Designing a nanobody against naphthalene 1,2-dioxygenase

The binder, a nanobody, covers a surface of naphthalene 1,2-dioxygenase from Pseudomonadota made of strands, loops and short helical stretches. Acidic and basic side chains lie among nonpolar ones. Every structure and binding effect described here is computed rather than measured.

Target sequence: MSGDWIDVAAQTDLPDNDVVAVRAGNGEIALYAVDGTVYATDNVCTHGNARLCDGFLEGAEIECPLHQGRFDVRTGQALCAPLTDDLRTYPVKIADGRVFVQVG

Starting binder: QVQLVESGGGLVQAGGSLRLSCAASGFTVRYYIIAWFRRAPGKEREFVAYISPIDDATEYTDSVKGRFTISRDHAKNTVSLQMNSLRPEDTAVYYCAKYKSRGGEPFGYWGQGTRVTVSA

Folding the sequences together gives this model.
Amino acid sequence: MSGDWIDVAAQTDLPDNDVVAVRAGNGEIALYAVDGTVYATDNVCTHGNARLCDGFLEGAEIECPLHQGRFDVRTGQALCAPLTDDLRTYPVKIADGRVFVQVG
Amino acid sequence: QVQLVESGGGLVQAGGSLRLSCAASGFTVRYYIIAWFRRAPGKEREFVAYISPIDDATEYTDSVKGRFTISRDHAKNTVSLQMNSLRPEDTAVYYCAKYKSRGGEPFGYWGQGTRVTVSA
Repeated sequence: MSGDWIDVAAQTDLPDNDVVAVRAGNGEIALYAVDGTVYATDNVCTHGNARLCDGFLEGAEIECPLHQGRFDVRTGQALCAPLTDDLRTYPVKIADGRVFVQVG
Repeated sequence: QVQLVESGGGLVQAGGSLRLSCAASGFTVRYYIIAWFRRAPGKEREFVAYISPIDDATEYTDSVKGRFTISRDHAKNTVSLQMNSLRPEDTAVYYCAKYKSRGGEPFGYWGQGTRVTVSA
């Protein structure tokens, strides 16, 4: 079953080299702008109950605000201790100035 | 670029009220933590209040709970701090910030501040 594409934000609301959170269905999704490309992951850190949108994006690495561990936002890969699990990522498309994320 | 401009400060007698405003440009306040901090003369900048993205959850430092209210206006792209029952101890320069955590410490874009003076 293919997942639904959900309109989550205006492209203009997503500043370059930053992260914002949006709601997509029942989930919280973090959107990252990295050098003109938009990526998406779960917004809640796999290590603990912290929102990645509150962390610092440096290049393609998001720092969790709770434990300062980092993930690669393009792949979801956890990059250092104490992280144990990768983030889930989601397909992103841009159409008509809007950002869509595929969930499901 | 990201810019935050605070306004609404002034001189007020103890027990009075002021409403501070933070106007943002270069980003949409809806998607970020927006926080108020303050710096009293001779002291370090301290946290006052914030409002969270998505669910608009709020937090306040203990000394202002029940007296200050932070709110967000999506249409105006502003955040406000309603300050009631003001005390001389609230005298400070108040700063609005787009707040992130970096290395476990607060990090953000700061406005220039607006001065609040509460006379006895």

Numbering runs sequentially along each chain, without an antibody scheme. Each trial makes its swaps in the parent sequence, the best design so far. Swaps always name binder residues, and CDR1, CDR2 and CDR3 are the binder's recognition loops.

Trial 1. Might the I54V variant be expected to bind the target more poorly? Prediction: Yes, far poorer binding is expected. In CDR2, I54 rests against the target's A21, R23 and E28. Valine is only one carbon smaller, yet the variant has no reliable bound position. Reduced packing may matter in this sequence, though the contacts hardly explain so large a drop.

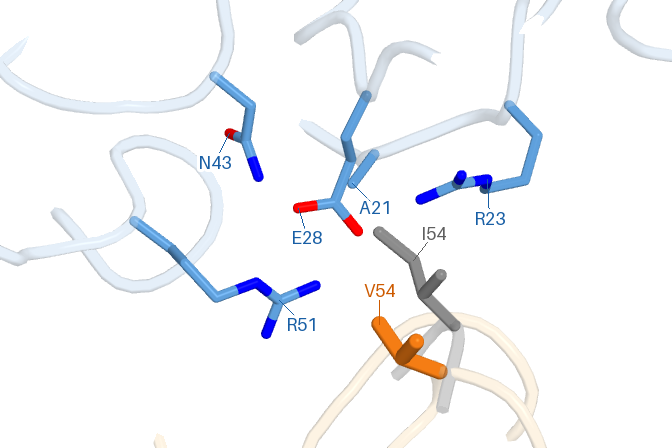
I54V near target A21, R23 and E28, with the old side chain gray, the new one orange and target residues blue. In every panel, a dashed line is a polar contact in that particular model; the description keeps to bonds found in a majority of the models.

Trial 2. Could you tell me if K100W makes this a weaker binder? Prediction: Yes, much weaker. In CDR3, K100 forms a salt bridge with target D18, hydrogen bonds to the backbone of V19 and C53, and lies against D54. Bulky, neutral tryptophan probably cannot replace that charged tip, and the binder's placement becomes uncertain.

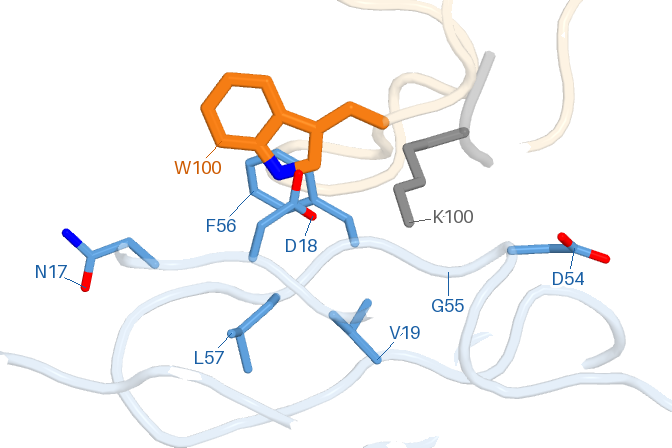
K100W, laid onto the parent's pose, beside target D18, V19 and D54.

Trial 3. Would T28D bind less well than the parent sequence? Prediction: Yes, far less well. In CDR1, T28 hydrogen bonds to target D13. Aspartate would bring a negative charge toward that acid, so repulsion is plausible, although no dependable complex emerges to show it.

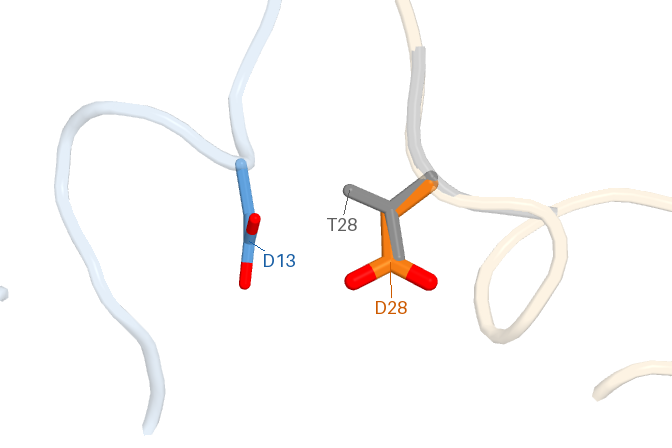
T28D, laid onto the parent's pose, beside target D13.

Trial 4. After T28L, does the binder hold the target more or less avidly? Prediction: More avidly, it seems. Leucine gives up threonine's hydrogen bond and packs against target D13 instead. This suggests that covering the surface here can be worth more than that bond. T28L joins the parent sequence.

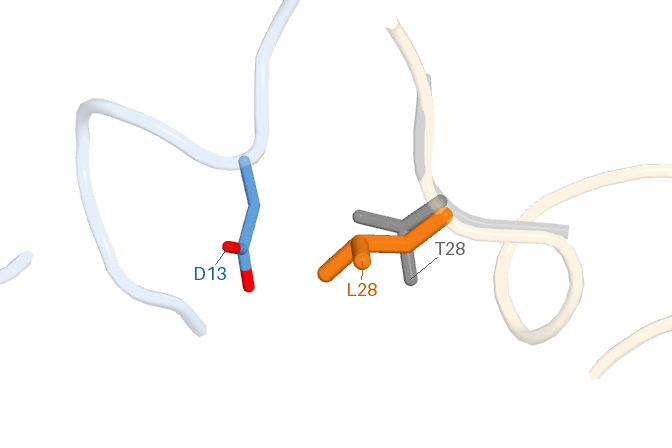
T28L beside target D13.

Trial 5. Might I33R be expected to bind more poorly? Prediction: No; it should bind better. In CDR1, I33 touches target D54. Arginine keeps that contact and adds a salt bridge, the likely source of the gain. Nearby, binder Y31 and Y32 gain hydrogen bonds to the backbone of target A21 and V19 respectively, and binder P53 settles against A21, while binder K100 and S101 lose some contacts. I33R is carried forward.

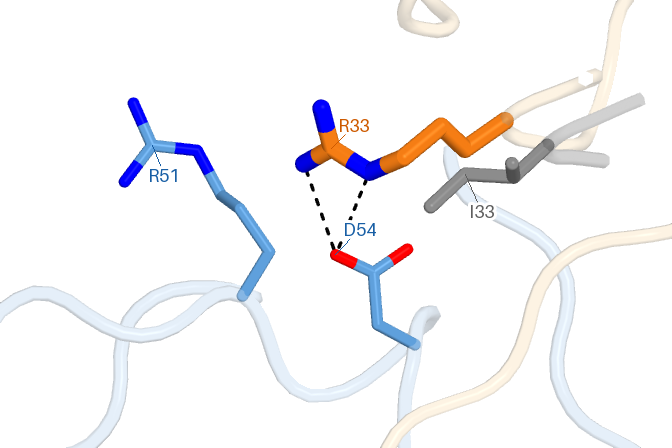
I33R beside target R51 and D54.

Trial 6. I was wondering, does R33E make the binder weaker? Prediction: Yes, weaker. Glutamate finds a salt bridge with target R51, but replaces the attraction to target D54 with like charges at close range. Pairing with the acid appears to be the better use of this position, and R33 stays.

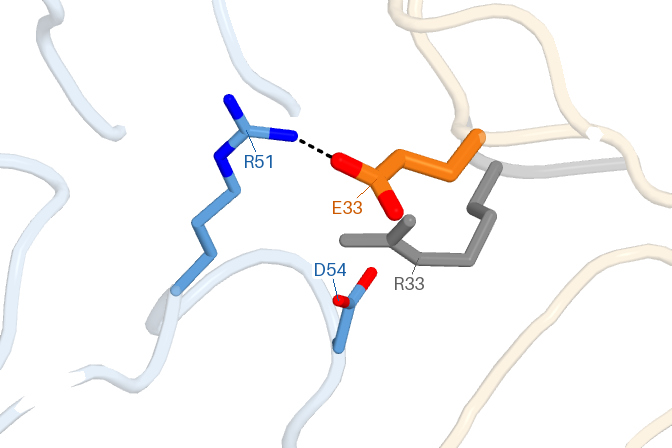
R33E beside target R51 and D54.

Trial 7. Would L28P with V29F bind less well than the parent sequence? Prediction: No, about as well. Proline only grazes target D13, where leucine packs, and binder position 29 makes no lasting contact as either residue. The A21 and V19 contacts gained in trial 5 disappear, perhaps offset by hydrogen bonds from binder Y32 to target D18 and binder K100 to target V19. Neither swap is kept.

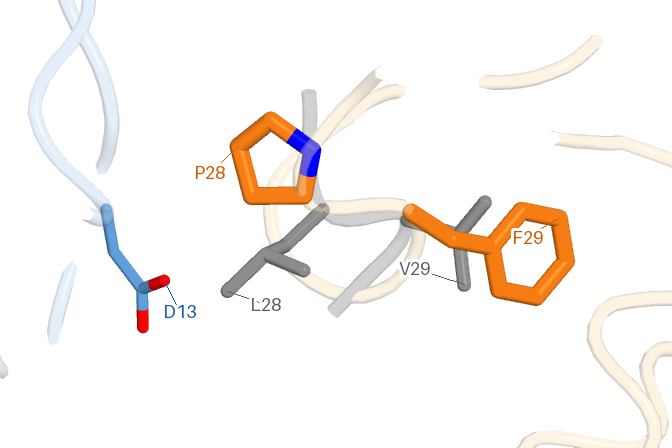
L28P and V29F with target D13.

Trial 8. After R102N, is binding more or less avid? Prediction: Far less avid, it seems. In CDR3, R102 lies against target F56, E63 and Q68 and forms salt bridges with E58 and E63. Short, neutral asparagine merely brushes target E63 and P65, and the A21 and V19 contacts from trial 5 go too. Losing both reach and packing probably accounts for the drop.

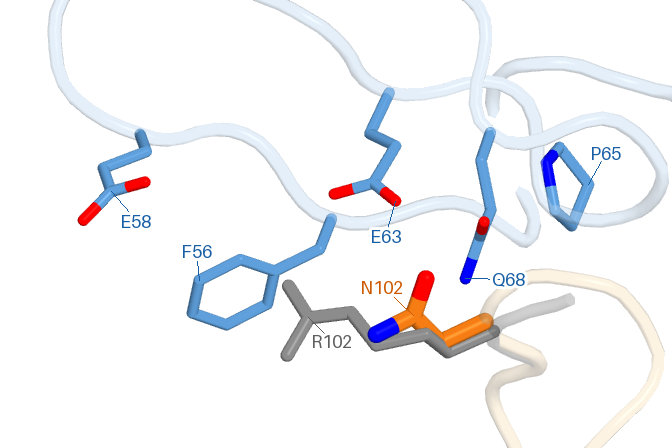
R102N among target F56, E58, E63, P65 and Q68.

Trial 9. Might R102H be expected to bind more poorly? Prediction: No; binding should be similar. Histidine loses the salt bridges but stays against target F56, suggesting that covering this ring matters more than charge. Other shifts may compensate: the A21 and V19 contacts from trial 5 lapse, but binder P53 bonds to target R51 and binder K100 to target V19. The parent sequence keeps R102.

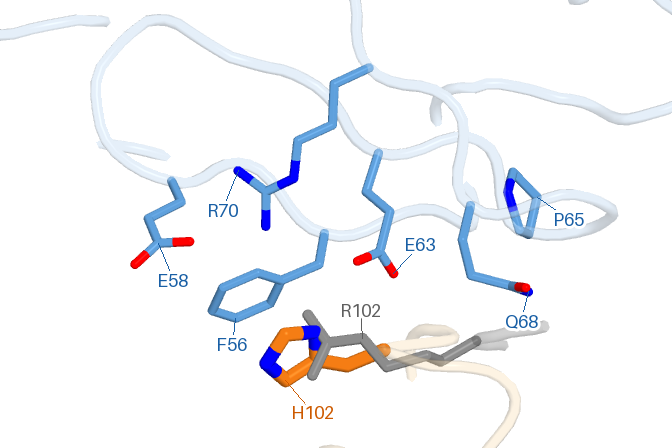
R102H among target F56, E58, E63 and Q68.

Trial 10. Could you tell me whether I54F weakens the binder? Prediction: Yes, it does. I54 now contacts target A21, V22, R23 and E28. Phenylalanine keeps all but A21, which binder Y31 and P53 also release. The rigid ring may fit this spot less well than a branched side chain.

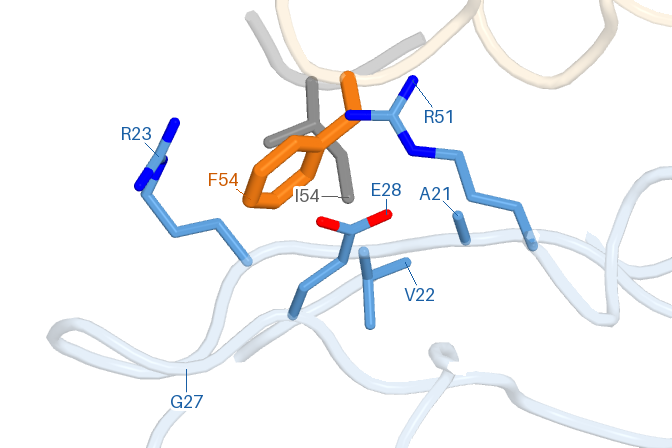
I54F beside target A21, V22, R23 and E28.

Trial 11. Would K98Y bind less well than the parent sequence? Prediction: Yes, less well. In CDR3, K98 forms a salt bridge with target D18, which tyrosine scarcely reaches. Binder K100 and S101 recover contacts while the A21 and V19 contacts from trial 5 fade. The missing charge pair is the likeliest cause.

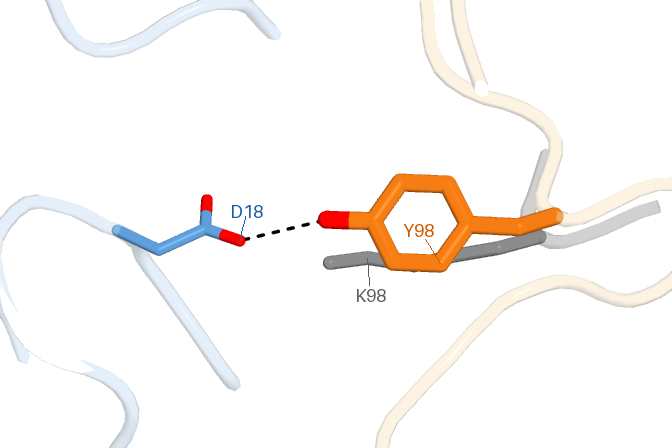
K98Y beside target D18.

Trial 12. After Y99K, does the binder bind more or less avidly? Prediction: Much less avidly, it seems. In CDR3, Y99 only skims target D54. Lysine packs against it and gains a salt bridge with target D18, but the binder shifts, losing contacts at A21 and V19 and bringing its own D55 near the like charge of target E28. The rearrangement may cost more than the new bridge provides.

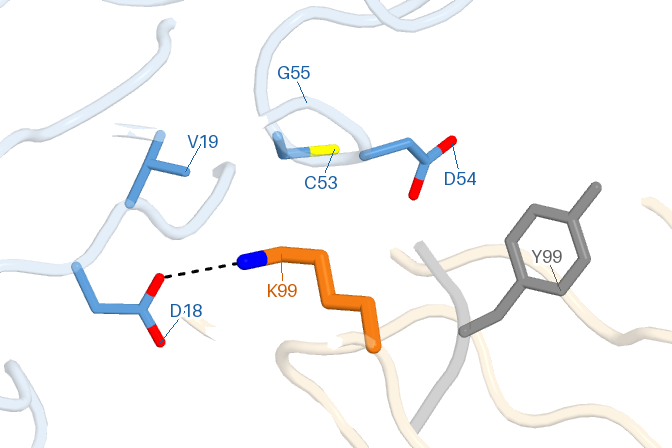
Y99K near target D18, V19 and D54.

Trial 13. Might R102G be expected to bind more poorly? Prediction: Yes, far poorer binding is expected. Glycine has no side chain to replace arginine's contacts with target F56, E58, E63 and Q68, and it may loosen the loop. No convincing bound arrangement remains.

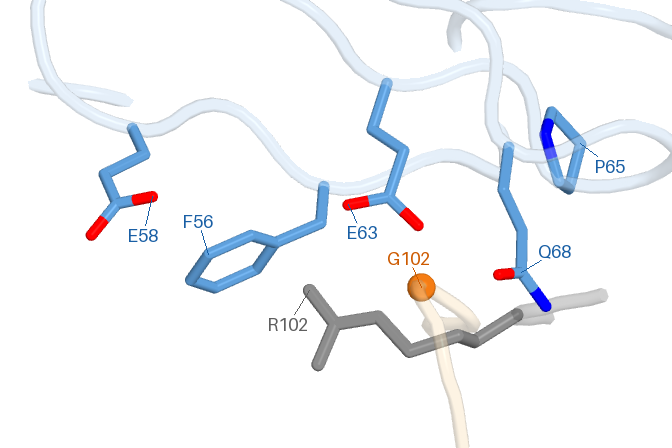
R102G with target F56, E58, E63 and Q68.

Trial 14. I was wondering, does Y99D give a weaker binder? Prediction: Yes, a much weaker one. Tyrosine's light touch on target D54 becomes a meeting of negative charges. Binder D55 also nears target E28, and binder Y31 and Y32 lose contacts. Repulsion probably contributes, but since lysine also fares badly, the neutral ring itself may support the loop.

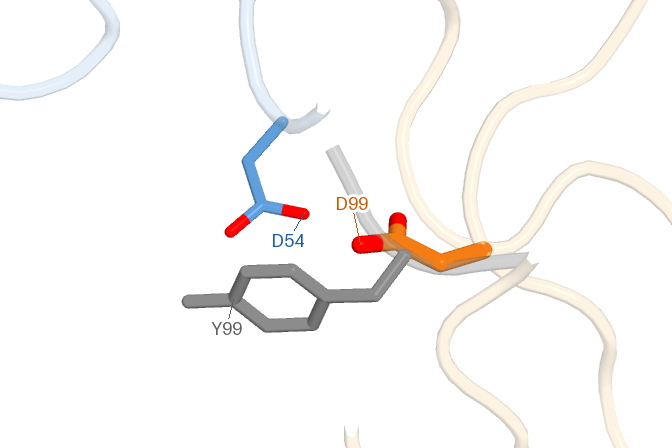
Y99D beside target D54.

Trial 15. Would Y31L with G103F bind less well than the parent sequence? Prediction: Yes, less well. In CDR1, Y31 spans target A9, D13, V20 and V22 and hydrogen bonds to D13 and A21. Leucine retains only the packing on D13 and V20. In CDR3, F103 keeps glycine's backbone bond to target P65 and adds contact with Q68, while binder R30 gains a salt bridge to target D13. The losses may outweigh these gains, but neither swap is tested alone.

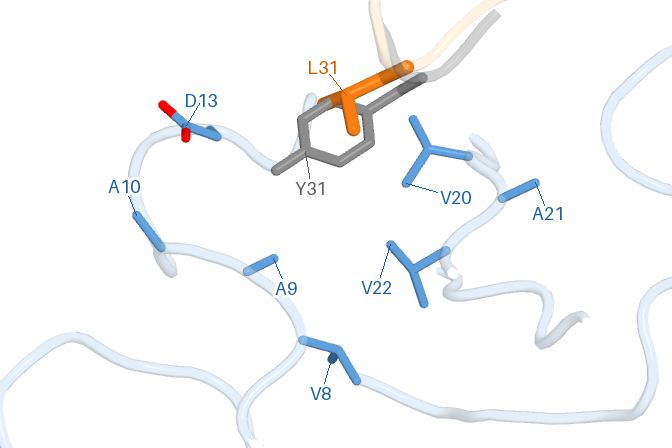
Y31L among target A9, D13, V20, A21 and V22.

Trial 16. After L28W and I54V, is binding more or less avid? Prediction: More avid, it seems. Tryptophan packs against target D13 as leucine does and adds a hydrogen bond. V54 keeps isoleucine's contacts with target A21, V22, R23 and E28 and gains a backbone hydrogen bond to R23, although binder D55 approaches target E28. Neither swap can take sole credit, but the contrast with trial 1 suggests that valine's effect depends on the surrounding sequence. Both are kept.

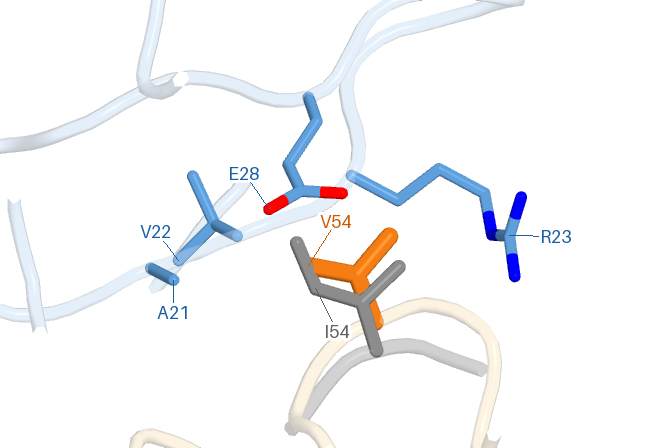
I54V beside target A21, V22, R23 and E28.

The best design carries T28W, I33R and I54V relative to the start. It is predicted to bind far better than the starting binder, with a confidently modelled interface.

Final binder: QVQLVESGGGLVQAGGSLRLSCAASGFWVRYYRIAWFRRAPGKEREFVAYISPVDDATEYTDSVKGRFTISRDHAKNTVSLQMNSLRPEDTAVYYCAKYKSRGGEPFGYWGQGTRVTVSA

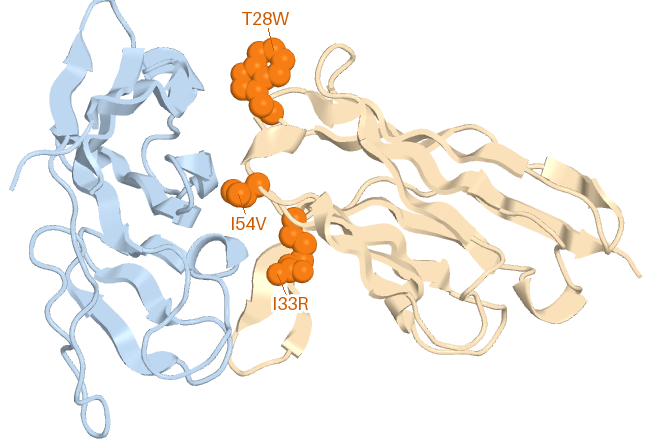
The final complex, with the target pale blue, the binder pale orange and side chains that differ from the start as orange spheres.

What does this target want from a binder? The predictions favor positive side chains at particular positions facing its acids: binder R33 at target D54, and binder K98 and K100 at target D18. They also favor broad contact around target D13, supplied by binder Y31 and by leucine or tryptophan at position 28. Binder position 54 suits a branched aliphatic residue against the target strand from A21 to R23, with valine succeeding only alongside W28 and R33. Binder position 102 needs a side chain that covers target F56, as arginine and histidine do.

The predictions disfavor acids at binder positions 28, 33 and 99, aromatic replacements for the lysines at 98 and 100, phenylalanine at 54, and glycine or asparagine at 102. They also favor leaving Y99 in place, since even a new salt bridge there comes with a shifted pose and much weaker predicted binding.